Student: How does a binder grip a surface that mixes greasy side chains with charged ones? The target is a DUF3293 domain-containing protein from Leptospira ognonensis, possibly just one domain of it, and the binder is a 92-residue minibinder.

Target: MADIKSYYLATNYKVAVFTLPIRIGQIHPELEALLLSYGHTQWCYLTSWNPRSQWQELETNQSRNKELLSMIEETPSYKVFPGVGESPDGDWSEESFLILGMDEKAGYRLAVKFEQNAFVCGEKGSVAKLVMTELS

Starting binder: GLERIARKIERLAGKMTPEEAKETRMALDAQNEAISLVENGGSLRSIAFYIIPTAVPLRVSKFILGTKYKKELEDILKDAEKALKKVRRLQQ

The predicted pose of the binder on its target:
């Protein structure tokens, strides 16, 4: 099986201000409401934890996410909310960010910079989609 | 129901500075759309569509403001969640 892609597809992409996780292939009504409220049409869901899907110590992962957040904040028009990507059975989790206003290309650049195998993004009115990166 | 929620939101927004009230006023706008839809005989699905936009900006306001206005925001959120539950039950 293509287990890594299936793994991402099964993930619950939780956001602190939501009651339901974002799910790939679905429109999320709370996310639609948030996009409308802030006047954004595009979004990304990113982490820098566990580069190349290789487990890292918590402190290292937290330090990496501080760097990721710093880079996200270089664009003042982005609106950022904390999240957690979580396995369906709760066995693992990765602290993450929902970024309103970030387009797919910007999300891809950050995902590659932080050596992430994939990230999630979408547009207002469309399903959440998984983007696989090509890391060298 | 819905009008009481709108009055609570408006009262709370009036206690806040304009910057503090941004998300709370987004919620008020959504609540007024829901009320208008009920007054015009809108469907339960359409009404539920606007209750979600009321609750989300209030959760954002609560998240941003920390402990400030926490009790008032939680009270309104409880009412909004109760209203959503009622609409969902009627759709079954």
């Amino acid at each position: 099986m293509a287990d890594i892609k299936s793994y991402y597809l099964a993930t619950n992409y939780k956001v602190a201000v939501f009651t339901l996780p974002i799910r790939i292939g679905q429109i999320h009504p709370e996310l639609e409401a948030l996009l409308l409220s802030y006047g954004h049409t595009q979004w990304c869901y990113l982490t820098s934890w566990n580069p190349r899907s290789q487990w890292q110590e918590l402190e290292t992962n937290q330090s990496r996410n501080k760097e990721l957040l710093s880079m996200i904040e270089e664009t003042p028009s982005y609106k950022v909310f904390p999240g957690v990507g979580e396995s369906p059975d709760g066995d693992w989790s990765e602290e993450s960010f929902l970024i309103l206003g970030m387009d797919e290309k910007a999300g891809y650049r950050l995902a590659v910079k932080f050596e992430q195998n994939a990230f999630v993004c979408g547009e207002k009115g469309s399903v959440a989609k998984l983007v696989m990166t090509e890391l060298s | 129901g819905l009008e009481r929620i709108a009055r609570k939101i408006e009262r709370l927004a009036g206690k806040m500075t304009p910057e503090e009230a941004k998300e709370t006023r987004m919620a008020l706008d959504a609540q007024n759309e829901a009320i208008s839809l009920v007054e015009n005989g809108g469907s339960l699905r359409s009404i539920a569509f606007y209750i979600i936009p009321t609750a989300v900006p209030l959760r954002v306001s609560k998240f941003i403001l920390g402990t400030k206005y926490k009790k008032e925001l939680e009270d309104i959120l409880k009412d909004a969640e109760k209203a959503l539950k009622k609409v969902r039950r009627l759709q079954q």

Tutor: It has to cover nonpolar groups without burying unpartnered charges. The site spans a target helix carrying E30, A33, L34, S37 and Y38, a loop with V17 and F18, and a strand with K79 and F81. The binder faces it with its second and third helices. Every structure and outcome here is predicted by computer, with no binding measured.

Student: What does V60A, in the binder's third helix, do?

Tutor: The modelled interaction gets weaker. V60 rests against the target's V17 and F81, whereas with alanine the complex has no reliable predicted arrangement. Losing two methyl groups probably leaves that nonpolar patch underfilled.

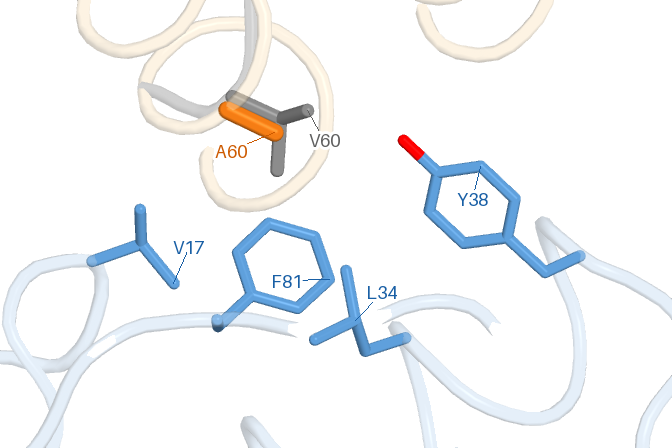
V60A beside target V17, L34, Y38 and F81, with the old side chain gray, the new one orange and target residues blue. In every panel, a dashed line is a polar contact in that particular model; the text counts only contacts that most of the models share.

Student: And P57L, a turn earlier in that helix?

Tutor: The calculation strongly favors it. Proline only grazes the target's S37, while leucine packs against it, and binder V56 gains contact with target F18. Leucine offers more reach and restores the backbone NH that proline lacks, so both packing and helix geometry may benefit. P57L joins the baseline.

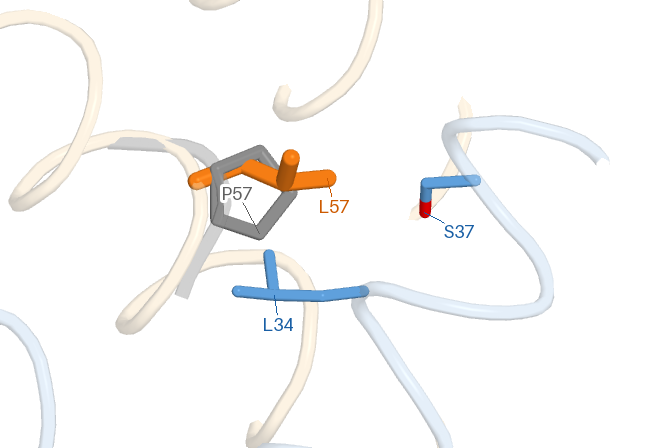
P57L with target L34 and S37.

Student: What about V60F on this baseline?

Tutor: The modelled interaction gets much weaker. Valine now touches the target's V17, L34 and F81. Phenylalanine keeps V17 and F81 but trades L34 for K79. Binder L57 picks up target Y38, while binder F63 loses target V17. The ring seems too bulky for the spot and may displace its neighbors, so valine stays.

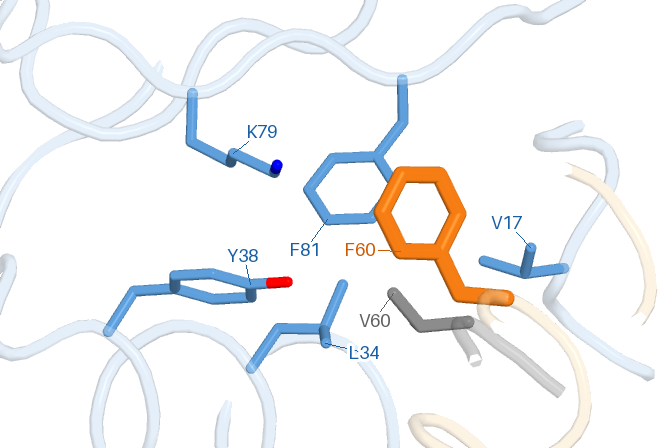
V60F among target V17, L34, Y38, K79 and F81.

Student: How does E23Q, in the second helix, fare?

Tutor: It is disfavored by the calculation. Glutamate hydrogen-bonds to the target's Y38 and lies against it, and glutamine keeps only the hydrogen bond. The mutation also removes a negative charge in the vicinity of target K79, which may be the real cost.

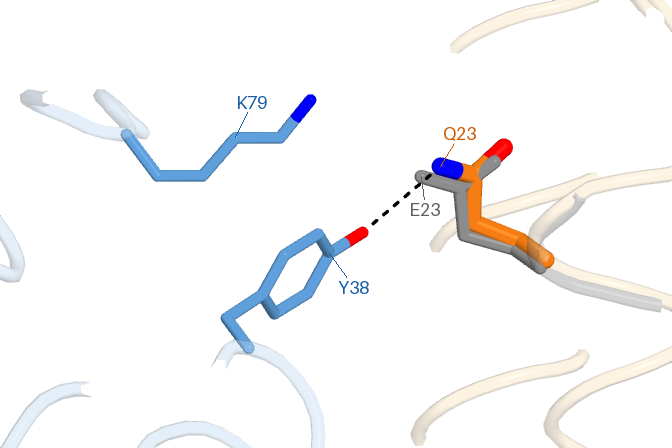
E23Q with target Y38 and K79.

Student: What happens with L57V?

Tutor: The predicted interaction weakens. Where leucine presses against the target's S37, valine merely brushes L34 and S37. It is shorter and branches close to the backbone, so it probably cannot span the gap.

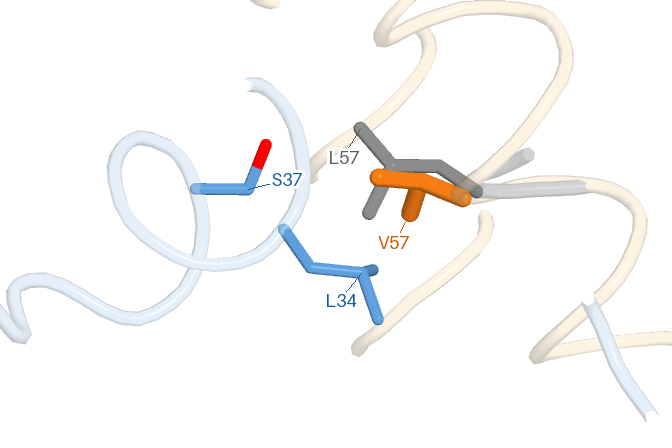
L57V with target L34 and S37.

Student: And R59K, in the third helix?

Tutor: The calculation disfavors it. Both residues form a salt bridge with the target's E30, but only arginine also hydrogen-bonds to the backbone of target V17. Its broad guanidinium group can serve several partners at once, which suggests that charge is only part of its job.

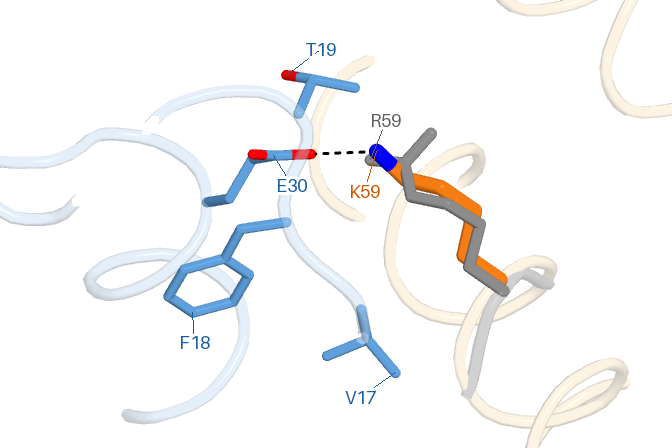
R59K with target V17, F18, T19 and E30.

Student: What about the same swap in the second helix, R25K?

Tutor: The modelled interaction is essentially unchanged. Neither side chain keeps a lasting contact with the target, so arginine's extra bonding capacity has no evident use at the interface here. The baseline retains R25.

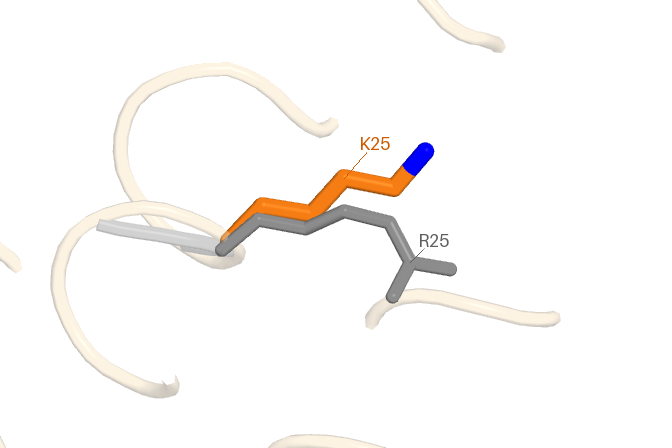
R25K, with no target residue near enough to draw.

Student: What does F63H, farther along the third helix, do?

Tutor: It makes little difference to the prediction. Histidine lies against the target's V17 and P82, as phenylalanine does. A flat ring may be enough here, even a more polar one. F63 stays.

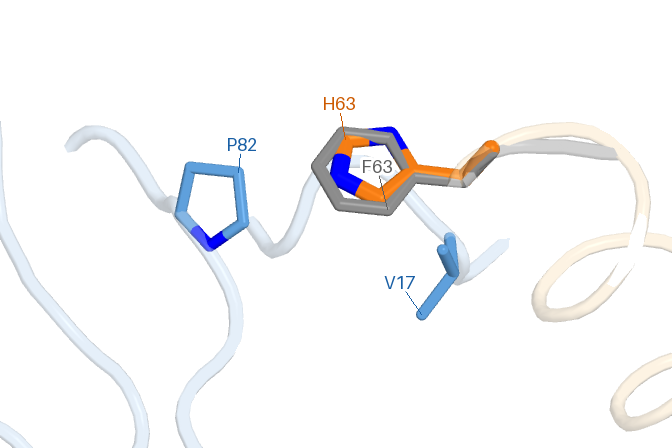
F63H with target V17 and P82.

Student: And P53M, earlier in the same helix?

Tutor: The modelled interaction gets much stronger. Proline touches the target's A33, and methionine extends that contact to L36. Binder F49 also settles against target E32 and A33, while binder R59 exchanges its backbone hydrogen bond to V17 for packing on that residue. A long, flexible, nonpolar side chain plausibly suits the room left by the small A33, and removing proline may help the helix too. The baseline now carries P53M/P57L.

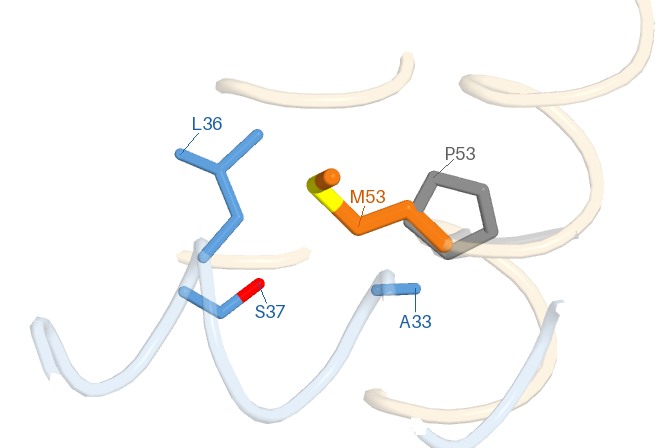
P53M with target A33, L36 and S37.

Student: How does R59S fare against that?

Tutor: The calculation strongly disfavors it. Arginine lies along the target's V17 and T19 and pairs with E30, while serine leaves the binder without a dependable placement. Its individual contacts are therefore uncertain, but a short, neutral side chain presumably supplies neither the reach nor the charge.

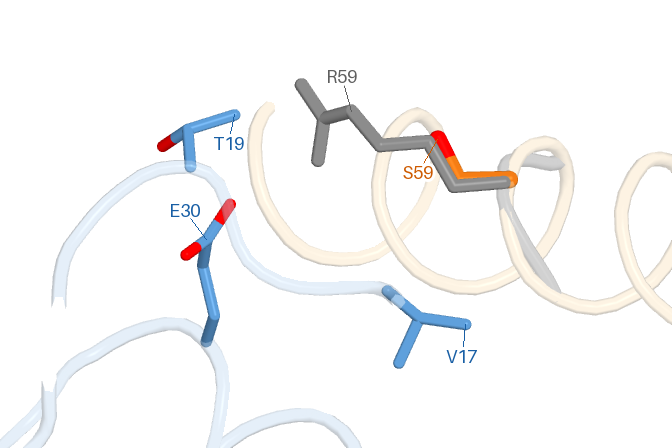
R59S laid onto the earlier design's pose, with target V17, T19 and E30.

Student: What about I64F, also in the third helix?

Tutor: The predicted interaction stays about level. Isoleucine just skims the target's K79, whereas phenylalanine packs against F81. Binder R59 regains its hydrogen bond to the V17 backbone, and binder F63 touches target A16. These added contacts do not explain the flat result, and the mutation is not kept.

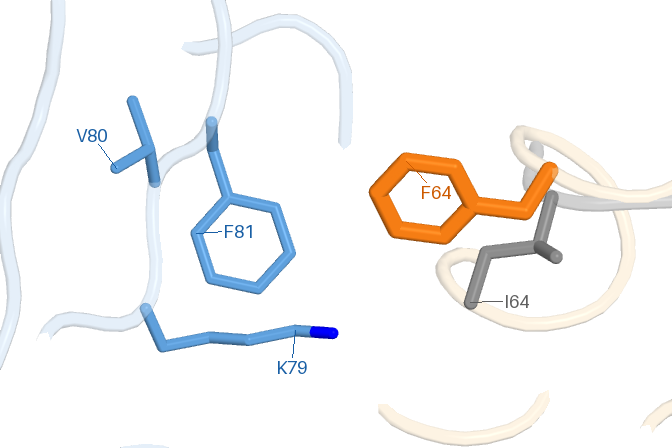
I64F with target K79, V80 and F81.

Student: And going smaller, with I64V?

Tutor: The calculation has no real preference. Valine gives up the faint touch on target K79 and finds no stable partner. With larger and smaller side chains both tolerated, this position appears peripheral.

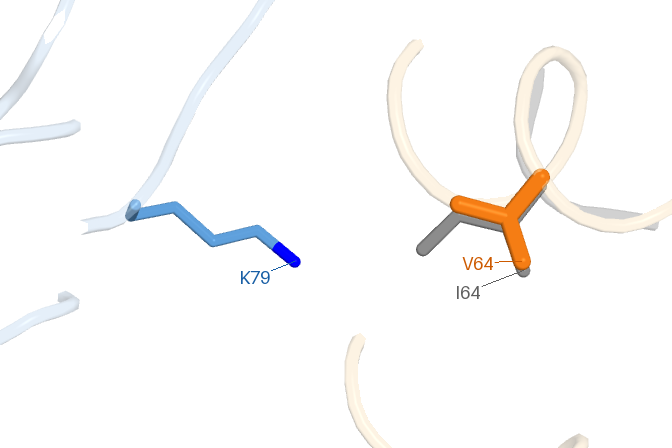
I64V with target K79.

Student: What does I52V do in that helix?

Tutor: The modelled interaction holds about steady. Valine covers the target's P29 and E30 just as isoleucine does, so the extra carbon seems dispensable. The baseline keeps I52.

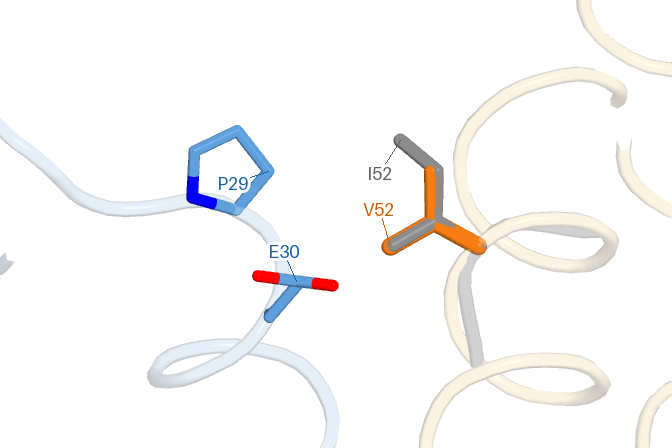
I52V with target P29 and E30.

Student: What happens with L57P, now that M53 is present?

Tutor: The modelled interaction becomes far weaker. Leucine packs against the target's L34 and S37, while proline hardly reaches S37. Binder V56 loses target F18, binder V60 loses target L34, and a salt bridge that binder E23 makes with target K79 in this baseline disappears. Binder F63 does gain target A16. Such scattered losses suggest that proline shifts how the binder sits, and M53 does not make up for it.

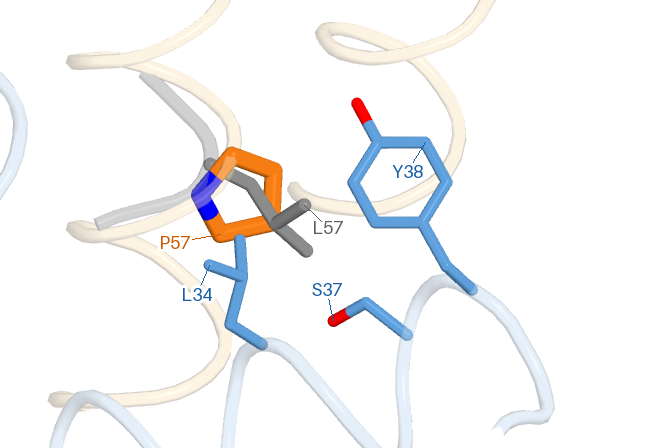
L57P with target L34, S37 and Y38.

Student: How about E23D, back in the second helix?

Tutor: It is neither favored nor disfavored to any real degree. Aspartate keeps the hydrogen bond to target Y38 but loses the packing there and the salt bridge to K79. Binder L57 and V60 let go of target L34, while L57 gains Y38 and binder F63 gains A16. Since glutamine fares worse with the same hydrogen bond, negative charge may matter more than any particular contact. E23 stays.

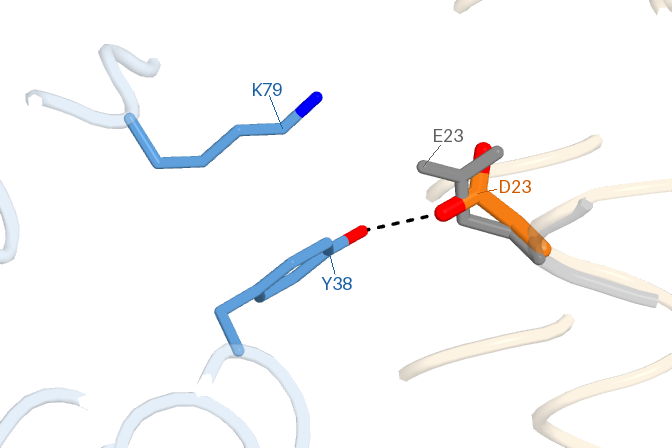
E23D with target Y38 and K79.

Student: And E23R?

Tutor: That design is heavily disfavored by the calculation. Arginine still hydrogen-bonds to the target's Y38 and packs against it, but puts a positive charge beside K79 in place of the salt bridge. Binder V56 loses target E30, and binder L57 and V60 lose target L34. Repulsion is the likely cause, consistent with the results for glutamine and aspartate.

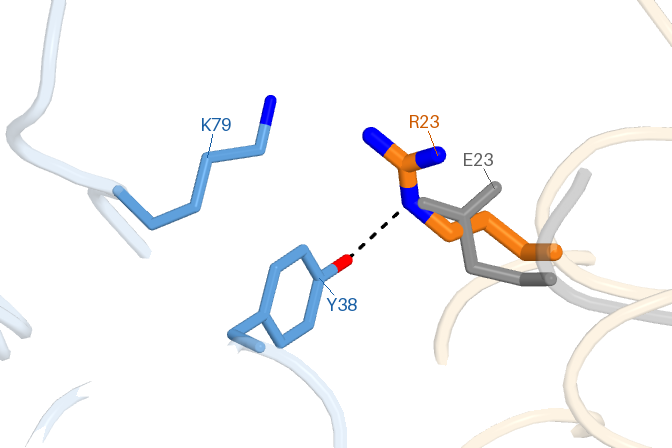
E23R with target Y38 and K79.

Student: Which design comes out best overall?

Tutor: The one carrying P53M/P57L. Its modelled interaction is much stronger than the starting binder's, and its interface is predicted with confidence.

Final binder: GLERIARKIERLAGKMTPEEAKETRMALDAQNEAISLVENGGSLRSIAFYIIMTAVLLRVSKFILGTKYKKELEDILKDAEKALKKVRRLQQ

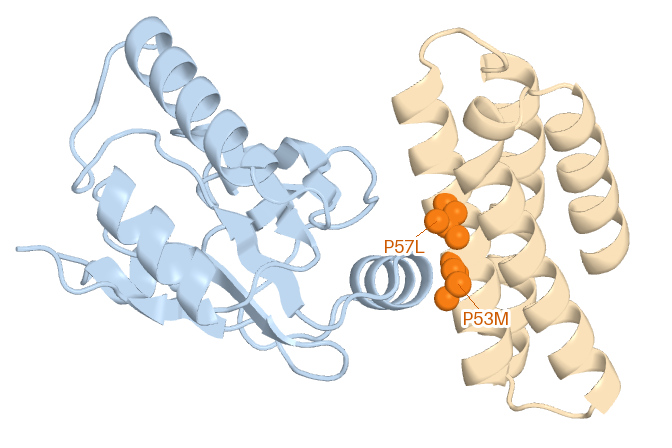
The whole final complex, with the target pale blue, the binder pale orange and the side chains at P53M and P57L as orange spheres.

Student: So what does this target want from a binder?

Tutor: The predictions favor a nonpolar stripe along the binder's third helix. That means methionine at 53 reaching target A33 and L36, leucine at 57 on L34 and S37, and a mid-sized valine at 60 among V17, L34 and F81. Binder F49, V56 and M26 add packing, though no mutation tests them. Beside the stripe, the predictions favor arginine at 59 facing target E30 and an acidic residue at 23 near Y38 and K79. Positions 25, 52, 63 and 64 tolerate the substitutions tried.

They disfavor proline at 53 or 57, a short valine at 57, alanine or phenylalanine at 60, lysine or serine at 59, and glutamine or especially arginine at 23.